Q: A methionine sits on a surface loop of this target, with a glycine-containing loop nearby. How does a binder grip such a site? The target is the translationally-controlled tumor protein-like protein from Trichoplax.

Target sequence: MIIFKDIVSDNTIFTDRNLYTLVDDLYYELKGKVITEEAGEIDDAAIGNSSAGKVESAGAAVTGIDFVLQNRLVETGFSSVKDFKKYIKDYIAKIVTNIKDHNPDRVEIFKKKVNVKMAEIIKTFSDWKFFMVESMDAEALHVLVKEDGKTAIGLVWKDGVKEEKV

Starting minibinder, 85 residues: DLEEELEGFDKEEVERHFEREARRIYPRRFRKLYIQVVRMSLMIAKKFIRKYERHLLKRYRNDREARRVIRQIVRIIARFLERQQ

Computed backbone of the complex, before any changes:
Amino acid sequence: MIIFKDIVSDNTIFTDRNLYTLVDDLYYELKGKVITEEAGEIDDAAIGNSSAGKVESAGAAVTGIDFVLQNRLVETGFSSVKDFKKYIKDYIAKIVTNIKDHNPDRVEIFKKKVNVKMAEIIKTFSDWKFFMVESMDAEALHVLVKEDGKTAIGLVWKDGVKEEKV
Amino acid sequence: DLEEELEGFDKEEVERHFEREARRIYPRRFRKLYIQVVRMSLMIAKKFIRKYERHLLKRYRNDREARRVIRQIVRIIARFLERQQ
């Protein structure tokens, strides 16, 4: 099993159990479905973390994207495109620093490709939803998501994650 | 009054102001928390700010002073953002 962890926060973003493809050697495109699950199933999974070991009456249904629910990602949002630009500029700078340390020959090609993709995302900012790591670390990787009916596409920077075999 | 000191500032000026003031006003153990709460509160969309606040209050449920700092900053920043429209 391979876990893809955010290089900044070390939190899990997605796993090889999710459907994904690598696009342009720049980002992973997650393919997901909007699903509805019983909250009791989620609460049952959380029982092991509770000191009482007992969770009652979790009858509420939970609707969300499968890779979001499975990886415990949390929906968030930016107050404006300007705030998103500040966040993503800072996050991309952290990616560049990491590339410089581990694969310096990739730095220039990454910068060219990410700038093109960022311009596209910024132009279509209102079409995107944003999901953050469970810890709600603001500096961590955000998964960018477009929903289309019952399907969803997630964008995860390839160089923003590291693979961990478990 | 921290709210009056923010008059005319943009978000970047507010962030830098609070980074400077955190060293003067709060005990050392709260400085990192204070700055993180300010940065996130300035960045996050209004409809998610209460979810963020609830998460932090739950994380610090055994630290009454940390919860007070969190509530104070979220309130100050929320009012600042309302004035910016």

A: Every structure and binding effect here is a computer prediction, not a measurement. That methionine is the target's M136, and the binder's helix 4 lies against it. The binder's M43 and A45 form backbone hydrogen bonds with the target's S79 and G77, and salt bridges flank the site.

Q: Substitutions are always in the binder. What does F48→I do in the first round?

A: F48, in helix 4, rests on the target's E75, T76 and G77. With isoleucine, predicted binding is much weaker, and no reliable bound structure emerges. A flat ring probably covers the backbone around a glycine better than a branched chain can.

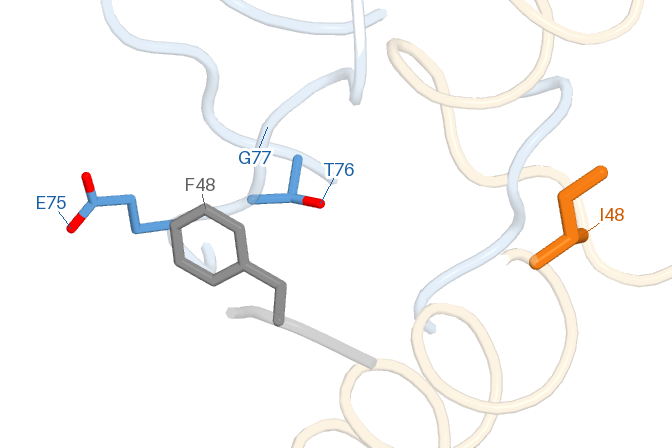
F48→I beside target E75, T76 and G77, with the old side chain gray, the new one orange and target residues blue. Each close-up shows one of several predicted models, with close polar atoms joined by dashes; the description keeps to bonds found in a majority of the models.

Q: What about I44→L, H55→R and Q72→D together?

A: Loop residue I44 grazes the target's T76, G77 and S79, H55 lies against target M136, and Q72 in helix 5 has no lasting contact. Predicted binding weakens. The binder's placement becomes uncertain, and no single substitution can be blamed.

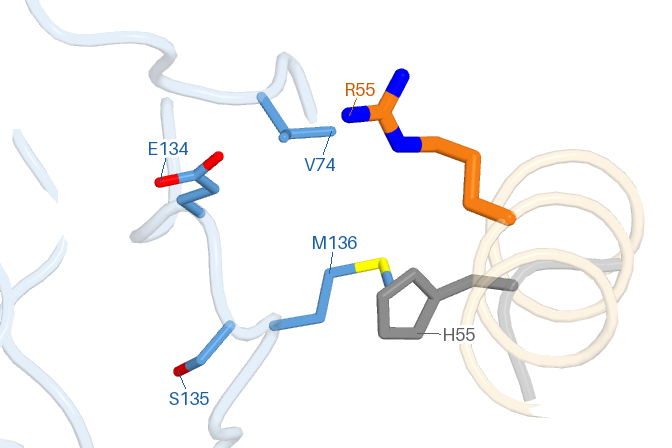
H55→R near target V74, E134, S135 and M136.

Q: And E15→D, M43→F and A45→T?

A: E15 in helix 2 forms a salt bridge with target K86. Besides their backbone bonds, M43 touches the target's F78 and A138, and A45 its G77 and F78. This set gives weaker predicted binding, with no dependable pose. Larger side chains may crowd the paired backbones, or the shorter acid may fall short of the lysine.

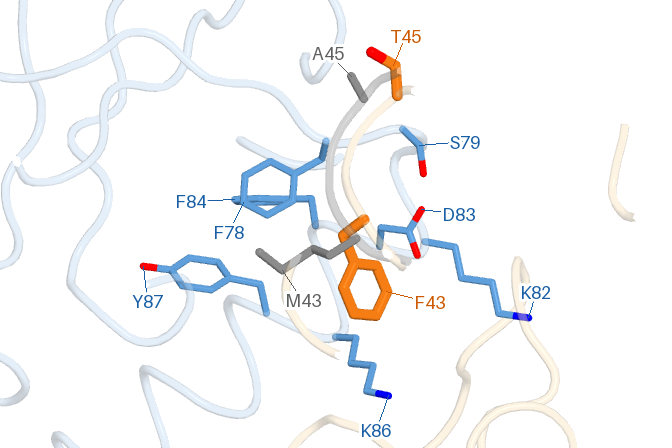
M43→F and A45→T with target residues including F78, S79 and Y87.

Q: How does Y52→L fare alone?

A: Y52, in helix 4, only brushes target M136. Predicted binding becomes much weaker, and the model cannot settle on a complex. So light a contact does not explain the drop.

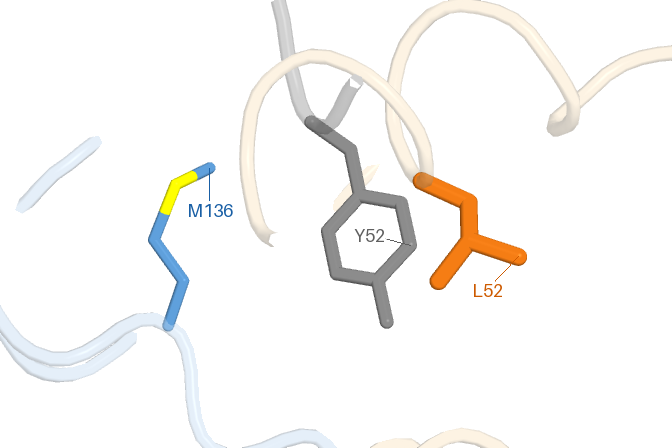
Y52→L beside target M136.

Q: What happens with L42→K, Y52→M and H55→N?

A: L42 in helix 3 skims the target's S79 and D83, while Y52 and H55 meet its M136. The result is much weaker predicted binding and no trustworthy pose. Changing both neighbors of that methionine may loosen its cover, though the lysine could also be responsible.

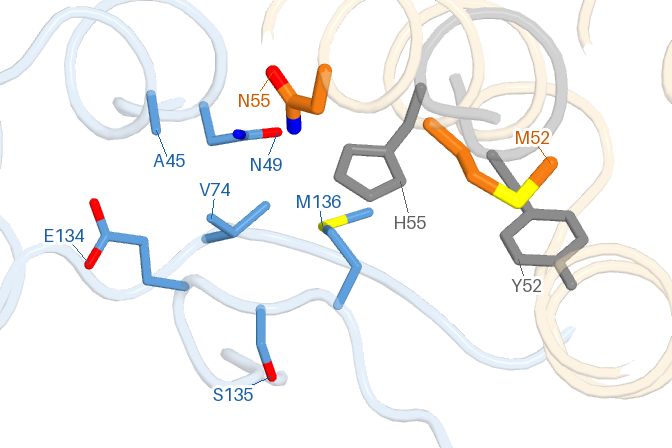
H55→N and Y52→M near target residues including V74, E134 and M136.

Q: Take K11→Y, I44→T and K51→L.

A: K11 in helix 2 hydrogen-bonds to target S79 and pairs with D83. I44 lightly touches the target's glycine loop, and K51 in helix 4 lies on target V74 and bonds to the backbone of E75. Predicted binding is far weaker, with the placement unresolved. Tyrosine cannot keep K11's salt bridge, which is one possible cause.

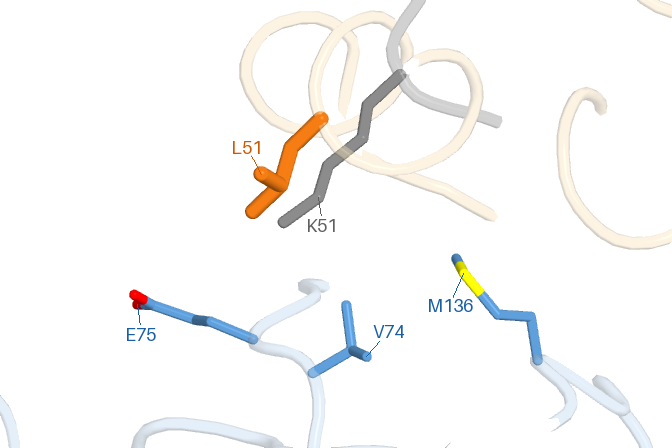
K51→L beside target V74, E75 and M136.

Q: What does F48→Q do?

A: It replaces the ring lying across the target's E75 to G77. Predicted binding comes out weaker, without a reliable pose. Neither a branched hydrocarbon nor a flexible amide stands in for phenylalanine, which suggests its broad face matters.

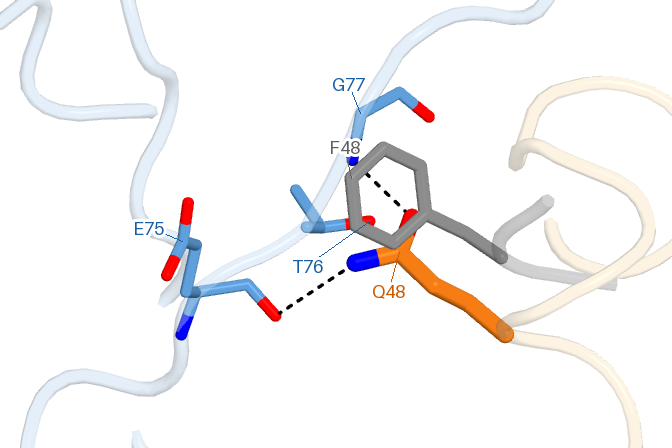
F48→Q beside target E75, T76 and G77.

Q: And L42→V, I44→V and Y52→F?

A: All three original residues make glancing contacts: L42 with the target's S79 and D83, I44 with its glycine loop, and Y52 with its M136. Predicted binding is much weaker. No firm pose is available to explain why such conservative trims cost so much.

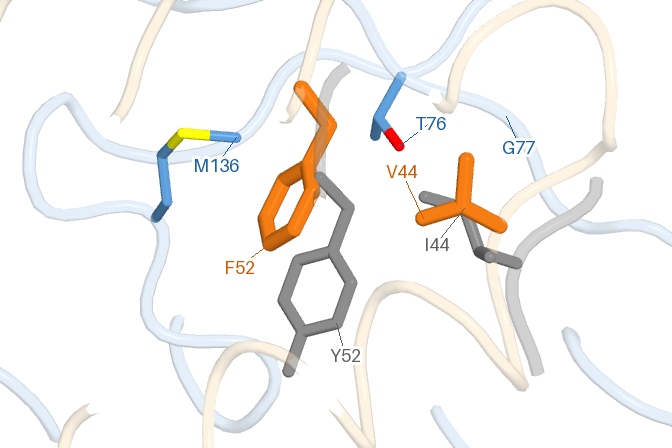
I44→V and Y52→F near target T76, G77 and M136.

Q: What about K11→P, L42→S and A45→I?

A: K11 holds the target's S79 and D83, L42 grazes the same pair, and A45 sits against its G77 and F78. Here predicted binding turns far weaker, with no credible complex. Proline could disturb helix 2 and isoleucine could crowd the glycine, but the effects are inseparable. The starting design remains the running best.

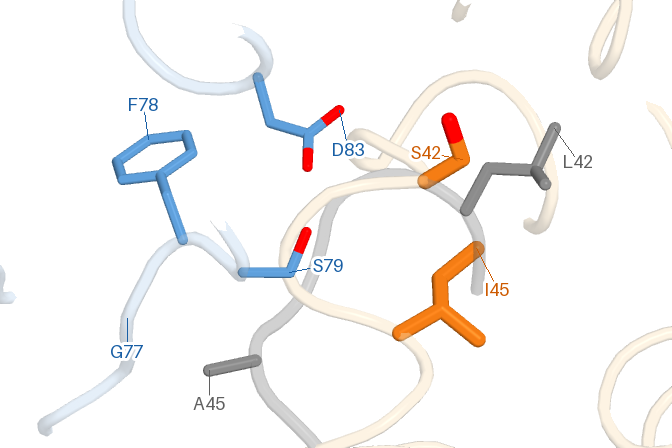
A45→I and L42→S with target G77, F78, S79 and D83.

Q: How does Q36→N fare?

A: Q36, in helix 3, has no persistent contact with the target. Predicted binding is stronger, and this becomes the running best. N36 hydrogen-bonds to the target backbone at M136 and A138 and rests on D137. Being one carbon shorter probably puts its amide where that loop can use it.

Elsewhere, the binder's M43 gains another hydrogen bond to target S79, its R54 bonds to the backbone of target G48, and its H55 touches the target's A45. The binder's own A45 loses contact with target F78.

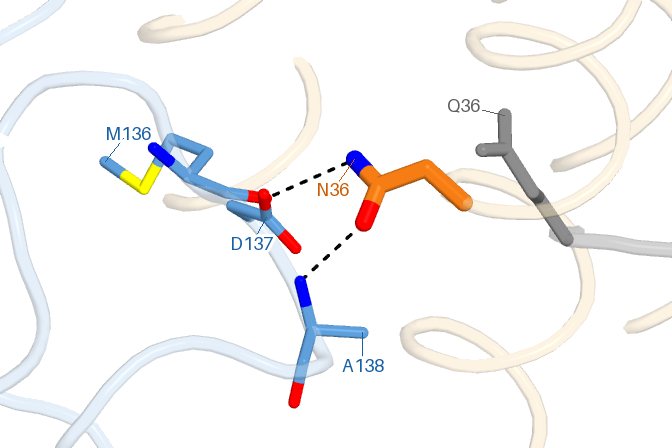
Q36→N beside target M136, D137 and A138.

Q: On that background, what do F9→Y, Y52→L and K58→R do?

A: F9, in a loop, makes no steady contact. Y52 now lies against target M136, and K58 pairs with the target's D43 and touches its A45. Together they make predicted binding stronger, and all three enter the running best.

Y9 still has no steady partner, L52 keeps the methionine contact, and R58 leans on the target's D44 and A45 without the salt bridge. The binder's I44 settles on target T76, while M43 loses its extra bond. No substitution can take sole credit. Y52→L was costly alone in the starting design, so its effect seems to depend on the surrounding sequence.

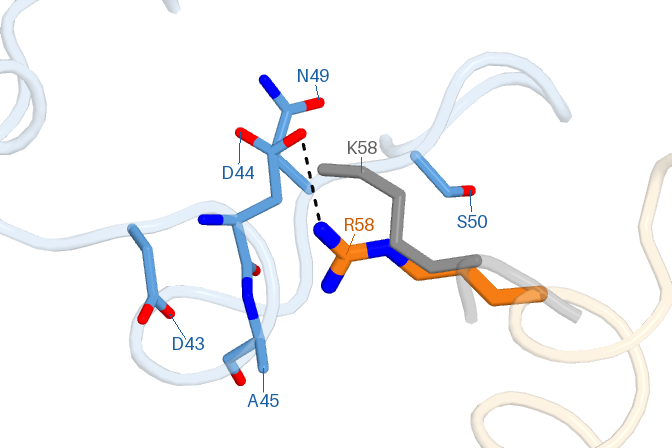
K58→R near target D43, D44, A45, N49 and S50.

Q: What does R39→K do?

A: R39, in helix 3, forms a salt bridge with target E139. Lysine leaves predicted binding weaker, so arginine stays. The bridge survives, but the binder's I44 loses target T76. Charge alone seems insufficient, and arginine's reach and broader head may hold the acid better.

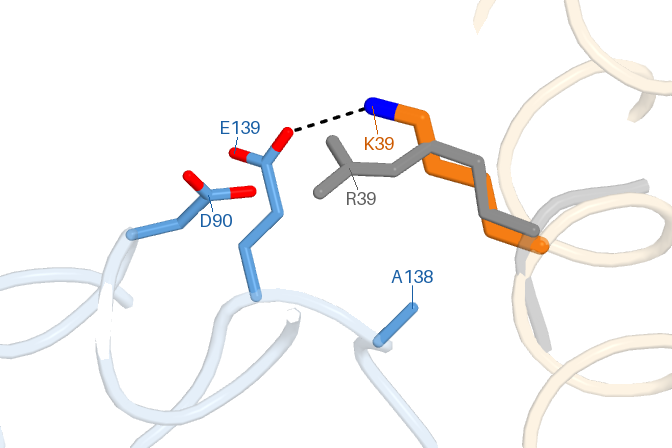
R39→K near target D90, A138 and E139.

Q: And M40→L?

A: M40, in helix 3, nestles against the target's M132, M136 and A138. Predicted binding is essentially unchanged, and the running best keeps methionine. Leucine touches the same residues, so this hydrophobic patch appears to accept either. The binder's I44 loses target T76 and its R59 loses a bond to the backbone of target S135, at no evident cost.

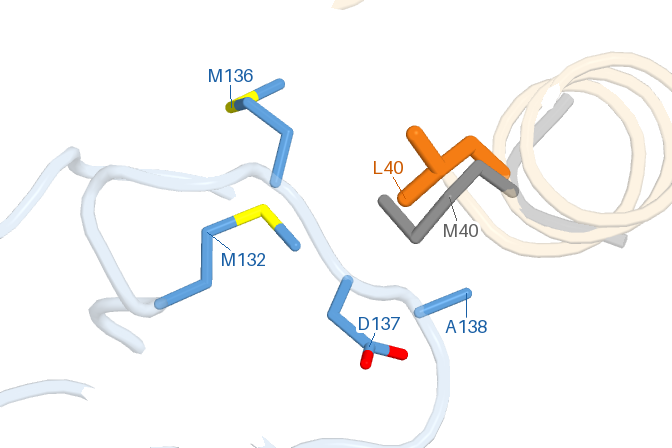
M40→L beside target M132, M136, D137 and A138.

Q: What about I44→L alone?

A: I44 sits on target T76. The swap brings weaker predicted binding and is not kept. Leucine still meets T76, but the binder's L56 loses target M136. Isoleucine's particular shape may set the binder's loop, and with it the position of helix 4.

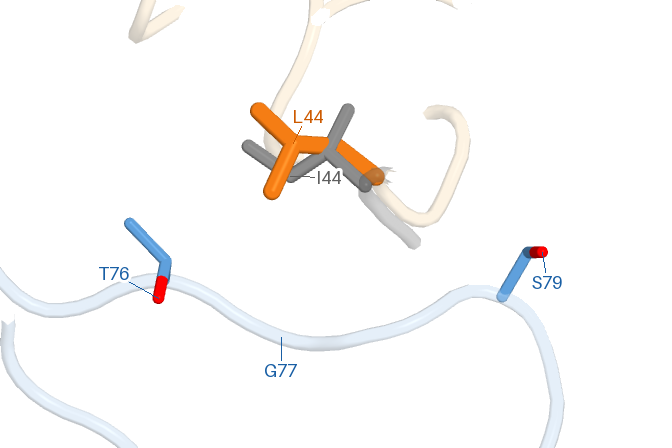
I44→L near target T76, G77 and S79.

Q: How does K51→T fare?

A: K51 lies on target V74 and hydrogen-bonds to the backbone of E75. With threonine, predicted binding is stronger, giving a new running best. T51 only skims the target's V74, E75 and M136, so the contacts do not explain the gain. A shorter side chain might let helix 4 sit more comfortably.

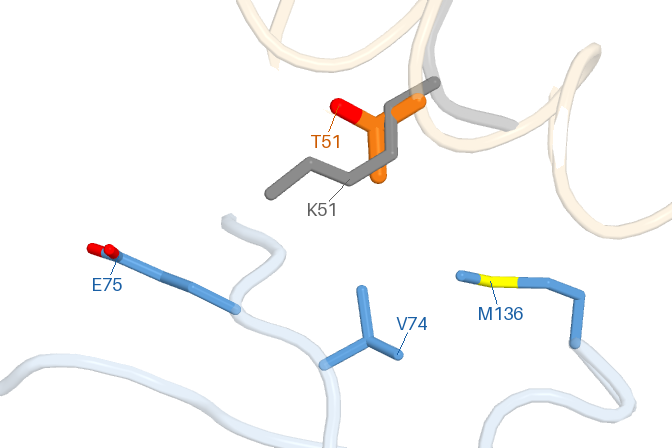
K51→T beside target V74, E75 and M136.

Q: Which design is best overall?

A: The one carrying F9→Y, Q36→N, K51→T, Y52→L and K58→R. Its predicted binding is much stronger than the starting design's, and its interface is modelled with confidence.

Final sequence: DLEEELEGYDKEEVERHFEREARRIYPRRFRKLYINVVRMSLMIAKKFIRTLERHLLRRYRNDREARRVIRQIVRIIARFLERQQ

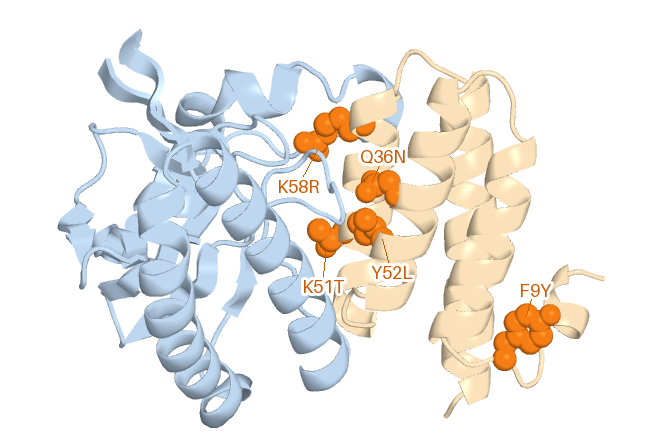
The final complex, with the target pale blue, the binder pale orange and side chains that differ from the start as orange spheres.

Q: What does this target want from a binder?

A: The predictions favor surrounding target M136 with the binder's M40, L52, H55 and L56, with leucine also acceptable at 40. They favor a short amide at 36 to bond with that target loop's backbone.

Along the target's glycine loop, the preferred arrangement is a flat ring at binder position 48, isoleucine at 44, and backbone hydrogen bonds from M43 and A45. At 51, threonine does better than lysine. Positive charges on the binder meet the target's acids: K11 with D83, R39 with E139, and R59 with D137.

The predictions argue against isoleucine or glutamine at 48, lysine at 39 and leucine at 44. Added bulk at 43 or 45 and removal of K11 also look risky, though these appear only in combination with other substitutions.